Designing a minibinder against a DUF86 domain-containing protein

The target is a DUF86 domain-containing protein from Ignavibacterium.

Target sequence: MHDKEVLEKHLNALYLNLKNLEKHKGISESDLRNNIDLLWILERGIYLSLQNIFDTFVHYIVSYLNDEWESYADIAEVLFRNNIIDQEKKQLLIQMAGFRNRLSHDYLGLDNKVLIEIVNNRLDDFYYFAKIISNLIDENDH

Starting binder: SLKEEYLEIAEEFLEDMEEEFEELGEDNEEVREYLEAFRSTIARLRAAPEDDEEEAEELFYKADYLEFLFSAALWLSQ

This is the structural model for those sequences.
């Protein structure tokens, strides 16, 4: 019972971060060069959204699946073998895990193209996994 | 030494990157280019003077940043 409340708390935080990122769709390199505060907000929002997705799936795996994992990439394999995601989405989550593992607060500021690509074109990857978490909460409402 | 510590870390990065490249990135030119640049940067680090800590640090941070770009390309590039 308490585990559902934890999942809901993580999901609500994730949606809040994604809505904040979504406000900035359409940014350009000049927008970021003229506003260092915006750069820092977007960097943190991306970092927190990735962290939240993986922390939430870890909590789910431990609490509901009683399965083992060692790395964020293992999370994708566990979800796949439990029929929660398909092969395509397993590979996507592995790619996002690799990015998360190497992410530093400083690196997105050094190459604005990565940040711009995520905000402008890849938020749907985050929303997909947010919806997976939402469905897991509804399906395990027991 | 500082150089030896940086090389130990960078070679672990390379081992992981080679594995990920084989699994996910072989058809991706941008990913391949970042891996090649990483390999070149490590070769320069191996060749750097033992007593030039500034050069070793600069080369290591370049390698570290290239690893980040590699991981970004795996997810975000075509």
């Amino acid at each position: 019972m308490h585990d559902k409340e934890v999942l809901e708390k993580h999901l609500n935080a994730l949606y809040l971060n994604l809505k904040n990122l979504e406000k900035h769709k359409g940014i350009s390199e000049s927008d970021l060069r003229n506003n260092i505060d915006l750069l820092w907000i977007l960097e943190r929002g991306i970092y927190l959204s990735l962290q939240n997705i993986f922390d939430t799936f870890v909590h789910y795996i431990v609490s509901y699946l009683n399965d083992e994992w060692e790395s964020y990439a293992d999370i994708a394999e566990v979800l796949f073998r439990n029929n929660i995601i398909d092969q395509e989405k397993k590979q996507l989550l592995i790619q996002m895990a690799g990015f998360r593992n190497r992410l530093s607060h400083d690196y997105l500021g050094l190459d604005n193209k990565v940040l711009i690509e995520i905000v402008n074109n890849r938020l749907d990857d985050f929303y997909y996994f947010a919806k997976i978490i939402s469905n897991l909460i509804d399906e395990n409402d027991h | 030494s500082l150089k030896e510590e940086y090389l130990e870390i960078a070679e672990e990065f390379l081992e992981d990157m080679e594995e990920e490249f084989e699994e996910l990135g072989e058809d991706n030119e941008e990913v391949r280019e970042y891996l090649e640049a990483f390999r070149s940067t490590i070769a320069r680090l191996r060749a750097a003077p033992e007593d030039d800590e500034e050069e070793a640090e600069e080369l290591f941070y370049k390698a570290d940043y290239l690893e980040f770009l590699f991981s970004a390309a795996l997810w975000l590039s075509q």

All structures and binding effects here come from computation, not measurement.

What is the verdict on F68V against the reference, meaning the best design so far: tighter, looser or the same binding? Looser, by prediction. In the starting binder, Phe68 on helix 3 rests against the target's Phe99, Leu103, Tyr107 and Leu108. Valine meets Arg102 and Asp106 instead, and the binder's Asp64 ends up near the like-charged Asp106. Valine is probably too short to fill that hydrophobic patch.

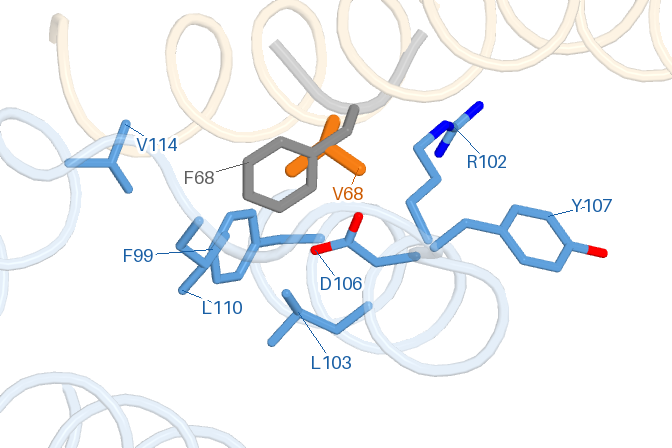
F68V beside the target's Phe99, Leu103 and Tyr107, with the old side chain gray, the new one orange and target residues blue. Here and below, any dashes link polar atoms that lie close in one sampled model; the text counts only contacts that most of the models share.

What is the net effect of altering the reference to give the S71R variant? A predicted loss in binding. Ser71, on helix 3, lies against the target's Arg102, whereas arginine touches Gly98. Arg102 also trades its salt bridge with the binder's Glu20 for one with Asp64. A long, positive side chain likely makes a poor neighbor for Arg102.

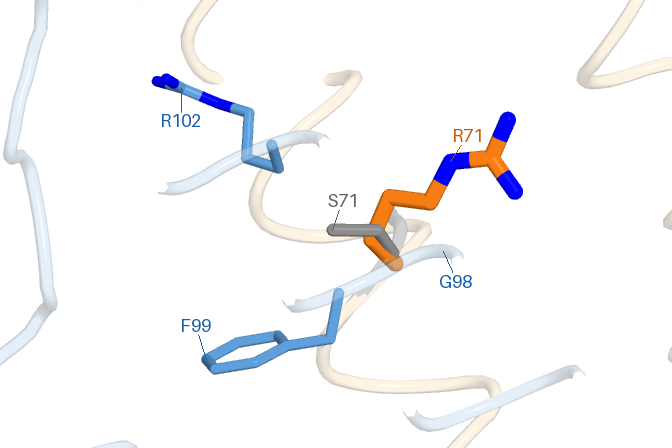
S71R with the target's Gly98, Phe99 and Arg102.

What's the likely effect of W75L? Likely a large loss in binding. Trp75, on helix 3, nestles among the target's Gln95, Met96, Phe99, Ile118 and Phe126, with a hydrogen bond to Asp125 and a backbone one to Arg122. The leucine variant cannot be placed reliably on the target. Leucine presumably lacks both the breadth and the ring NH this site uses.

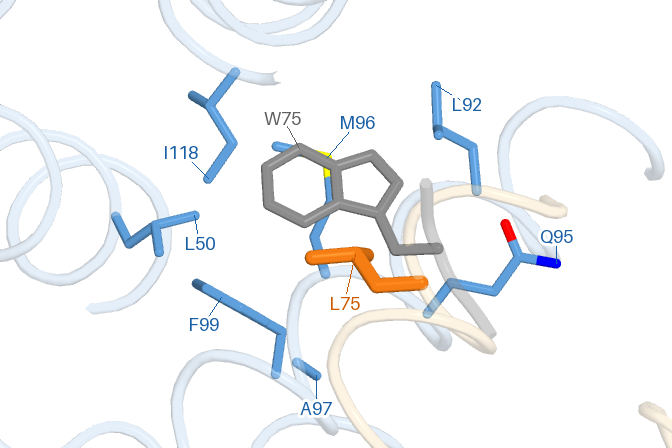
W75L, laid onto the earlier design's pose, with the target's Gln95, Met96, Phe99 and Ile118.

Would S71A make this binder worse or better at binding? Far better, the prediction says, and this variant becomes the reference. Alanine lies against the target's Arg102 just as serine does, so the contacts don't explain the gain. Alanine may help by favoring the helix and leaving no hydroxyl to bury, while avoiding arginine's bulk and charge.

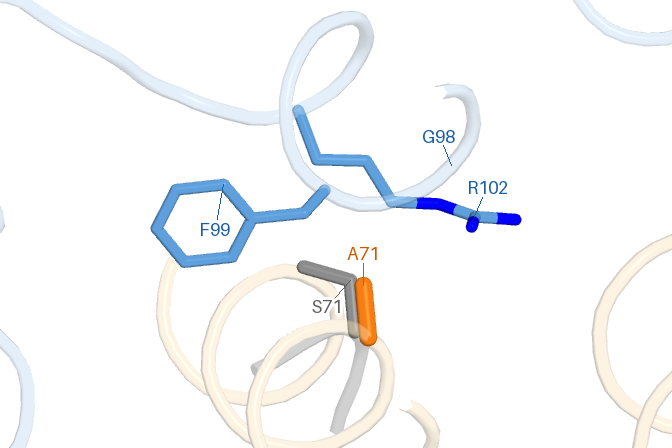
S71A with the target's Gly98, Phe99 and Arg102.

Is binding tighter, looser or the same with D64Y? Looser, as modelled. Asp64, on helix 3, hydrogen-bonds to the target's Tyr107. Tyrosine bonds to His105 instead and leans on Tyr107 and Leu108, but the binder's Phe68 loses Leu103 and Tyr107, and its Tyr65 loses Leu110. The added ring seems to cost its neighbors more than it contributes.

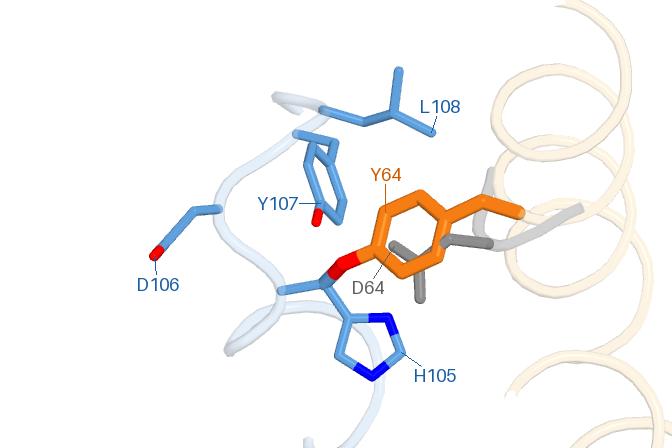
D64Y with the target's His105, Tyr107 and Leu108.

What is the net effect of F68V now that the reference carries Ala71? A large predicted loss. Here Phe68 contacts the target's Phe99, Arg102, Leu103 and Tyr107, while valine only grazes Phe99 and Arg102. The binder's Asp64 and Tyr65 also let go of Tyr107, suggesting that the phenyl ring holds this whole region in place.

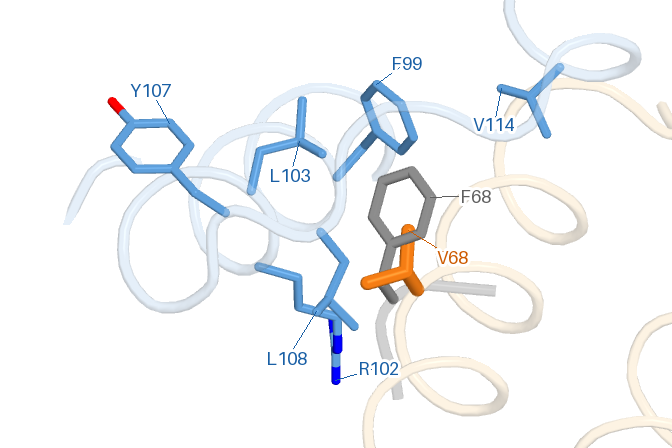
F68V with the target's Phe99, Arg102, Leu103 and Tyr107.

What is L69E likely to do? Likely weaken binding a great deal. Leu69, on helix 3, just brushes the target's Asp111. Glutamate presses against it, bringing negative charges together, and the binder's Asp64 and Tyr65 lose Tyr107. Repulsion plausibly shifts the helix.

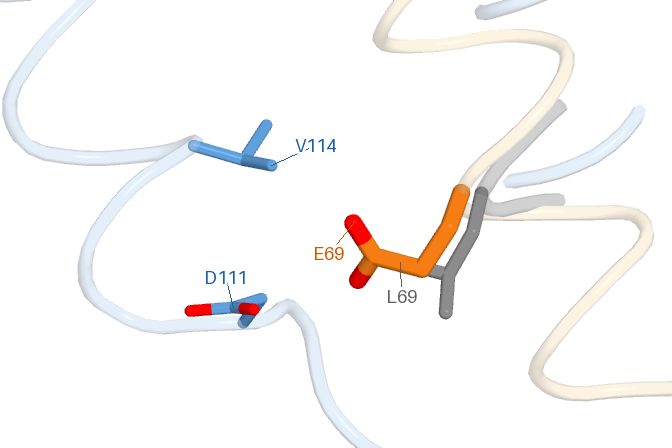
L69E with the target's Asp111 and Val114.

Would Q78N make the binder worse or better? Neither, by prediction. Gln78, at the binder's C-terminal end, skims the target's Gln91 and Gln95, and asparagine skims Gln95 and Arg122. Neither amide seems to contribute much, and the reference keeps glutamine.

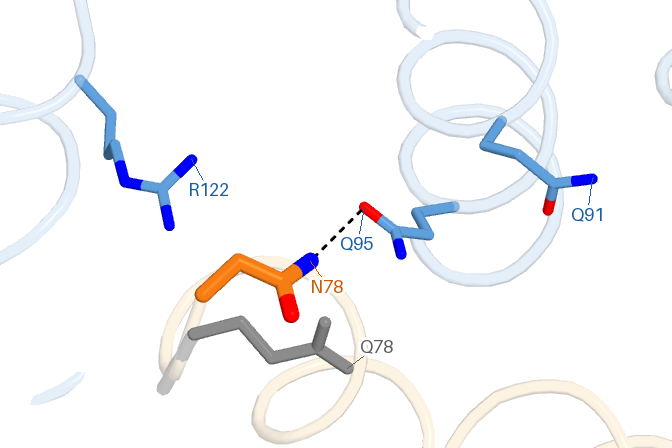
Q78N with the target's Gln91, Gln95 and Arg122.

What is the verdict on F68L? Much looser predicted binding. Leucine keeps the target's Phe99 and reaches Leu110, but gives up phenylalanine's contacts with Arg102, Leu103 and Tyr107. The binder's Asp64 loses its bond to Tyr107 and sits near the like-charged Asp106. Hydrophobicity alone apparently cannot replace a flat ring.

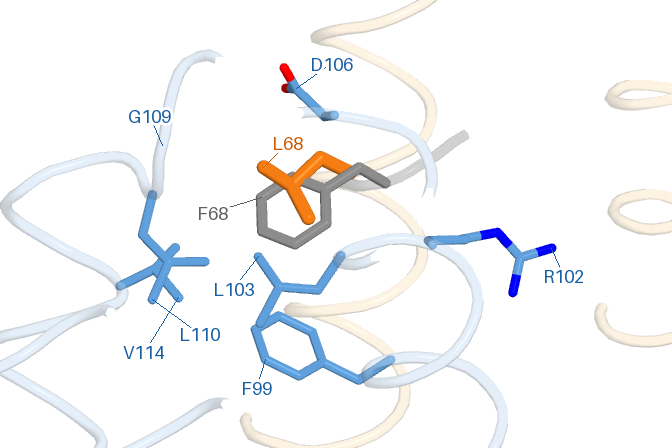
F68L with the target's Phe99, Arg102, Leu103 and Leu110.

What is the net effect of A72M? A large computed loss in binding. Ala72, on helix 3, fits against the target's Phe99 and Val114. With methionine, no dependable binding arrangement emerges. There is probably little room for more than a methyl group.

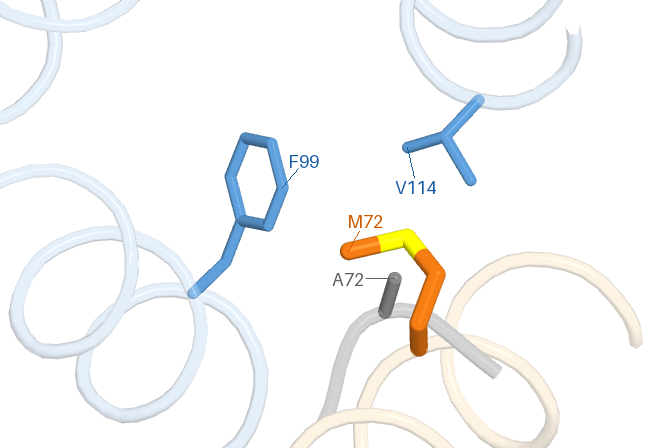
A72M with the target's Phe99 and Val114.

What's the likely effect of F68M? Likely a large loss in binding. Methionine leaves phenylalanine's site among the target's Phe99, Arg102, Leu103 and Tyr107 for Leu110 and Asp111. Again the binder's Asp64 and Tyr65 lose Tyr107. A flexible chain, like the branched ones, seems unable to stand in for the ring.

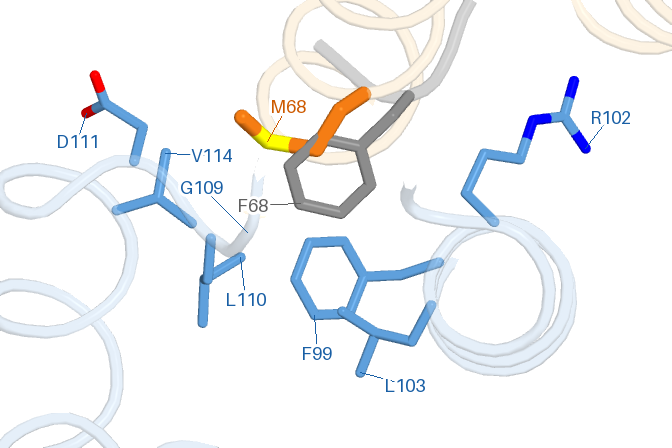
F68M with the target's Phe99, Leu103, Leu110 and Asp111.

Would L24K make binding worse or better? Far worse, as predicted. Leu24, on helix 1, rests against the target's Gln91, and the lysine variant's position on the target is uncertain. One modest contact hardly explains so large a change, though the charge might also disturb the binder's own packing.

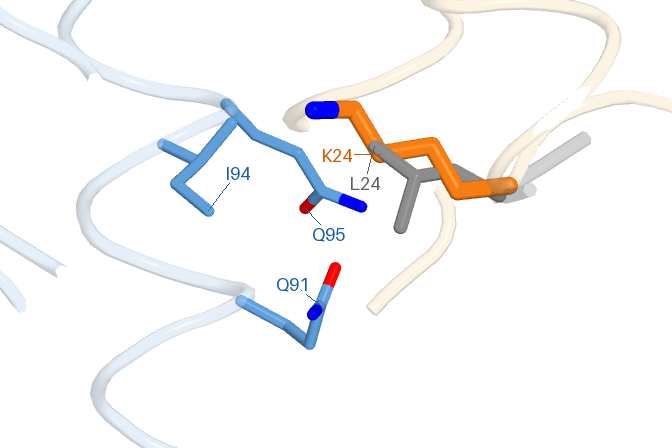
L24K with the target's Gln91, Ile94 and Gln95.

Does Y65H give tighter, looser or the same binding? Looser, in the model. Tyr65, on helix 3, lies against the target's Tyr107 and Leu110. Histidine holds no lasting contact with the target, and the binder's Phe68 loses Tyr107 too. The smaller, more polar ring probably covers this surface less well.

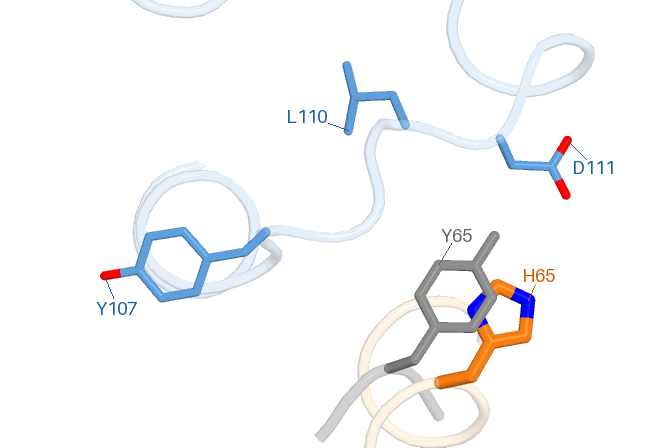
Y65H with the target's Tyr107, Leu110 and Asp111.

What is the net effect of F13A? A predicted gain in binding, so this variant, carrying Ala13 and Ala71, becomes the reference. Neither phenylalanine nor alanine at this helix 1 position touches the target consistently, so contacts offer no explanation. Removing the ring may change how the binder's helices settle together.

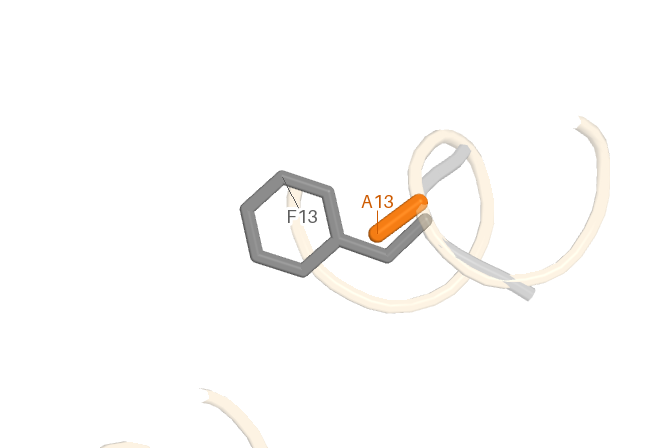
F13A, with no target residue close enough to be drawn.

What is Q78N likely to do in this reference? Likely no real change. The terminal glutamine now grazes only the target's Arg122, while asparagine grazes Gln95 and Arg122. Such glancing contacts appear to matter little, and Gln78 stays.

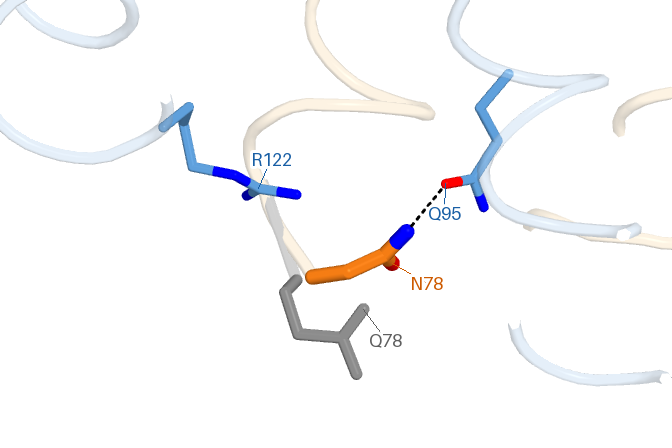
Q78N with the target's Gln95 and Arg122.

Would D16E make the binder worse or better? Neither, by computation. Asp16, on helix 1, scarcely reaches the target's Arg102, whereas the longer glutamate forms a salt bridge with it. Arg102 already pairs with the binder's Glu20 and Glu67, so another acid may add little. The reference keeps Asp16.

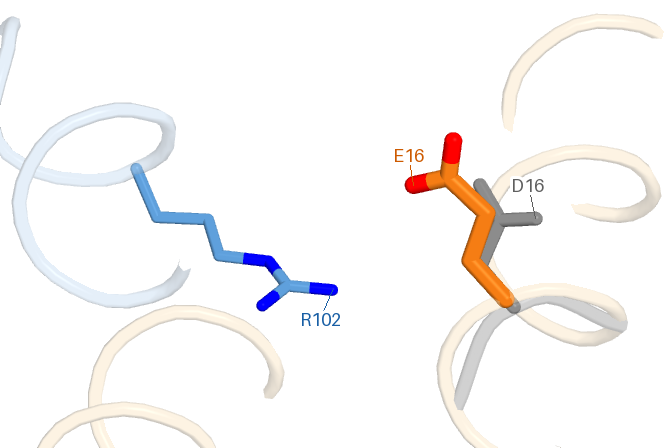
D16E with the target's Arg102.

What is the verdict on L74Y? Much looser, by prediction. Leu74, on helix 3, hydrogen-bonds through its backbone to the target's Gln95. Tyrosine leans on Gln95, but that bond is gone. The bulkier ring may keep the backbone from approaching closely.

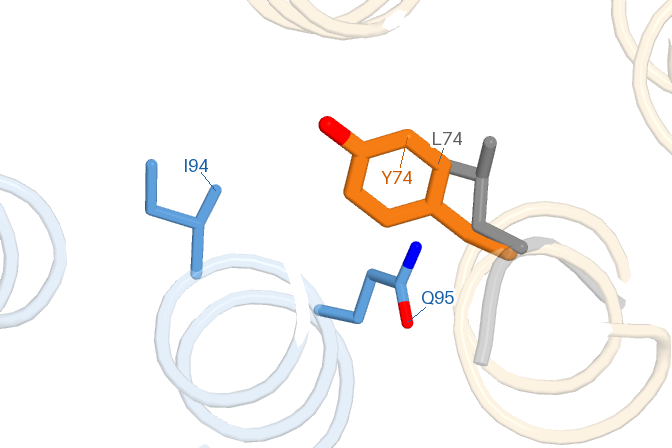
L74Y with the target's Ile94 and Gln95.

What is the net effect of E20I? A large predicted loss in binding. Glu20, on helix 1, forms a salt bridge with the target's Arg102, which isoleucine only brushes. An uncharged side chain cannot pair with arginine, and that probably accounts for the loss.

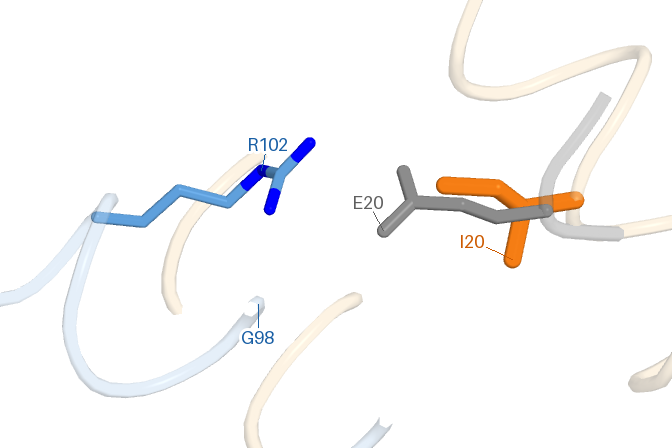
E20I with the target's Gly98 and Arg102.

What's the likely effect of L24F? Likely no real change. Phenylalanine keeps leucine's contact with the target's Gln91 and adds Ile94, but the binder's Leu74 loses its backbone bond to Gln95. These may cancel, and the reference keeps Leu24. Set beside lysine, the result suggests that this position prefers a hydrophobic side chain.

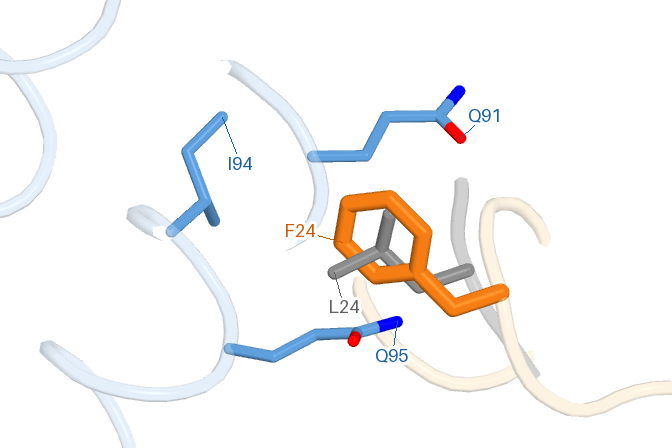
L24F with the target's Gln91, Ile94 and Gln95.

The best design overall carries the swaps S71A and F13A. It is predicted to bind far better than the starting binder, with a confidently modelled interface.

Final binder: SLKEEYLEIAEEALEDMEEEFEELGEDNEEVREYLEAFRSTIARLRAAPEDDEEEAEELFYKADYLEFLFAAALWLSQ

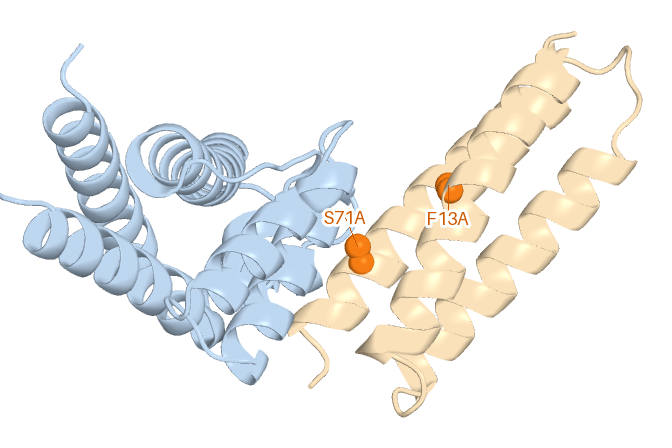
The whole final complex, with the target pale blue, the binder pale orange and the side chains changed by F13A and S71A as orange spheres.

What does this target want from a binder? The predictions favor an interface carried by aromatic rings on helix 3: Trp75 among the target's Met96, Phe99, Ile118 and Phe126, Phe68 against Phe99, Leu103 and Tyr107, and Tyr65 against Tyr107 and Leu110. Between the rings they favor alanine at binder positions 71 and 72, and away from the interface, alanine over phenylalanine at 13.

They also favor an acid at binder position 20 for the target's Arg102, Asp64 for Tyr107, Leu74 with its backbone bond to Gln95, and a hydrophobic residue at 24. The binder's Glu67, paired with Arg102, and Leu76, against Glu117, Ile118 and Arg122, belong to the modelled interface but go untested. Positions 16 and 78 tolerate the conservative swaps tried.

The predictions argue against replacing the binder's interface rings with smaller or aliphatic side chains, adding bulk at 64, 71, 72 or 74, putting lysine at 24, or placing an acid at 69 beside the target's Asp111.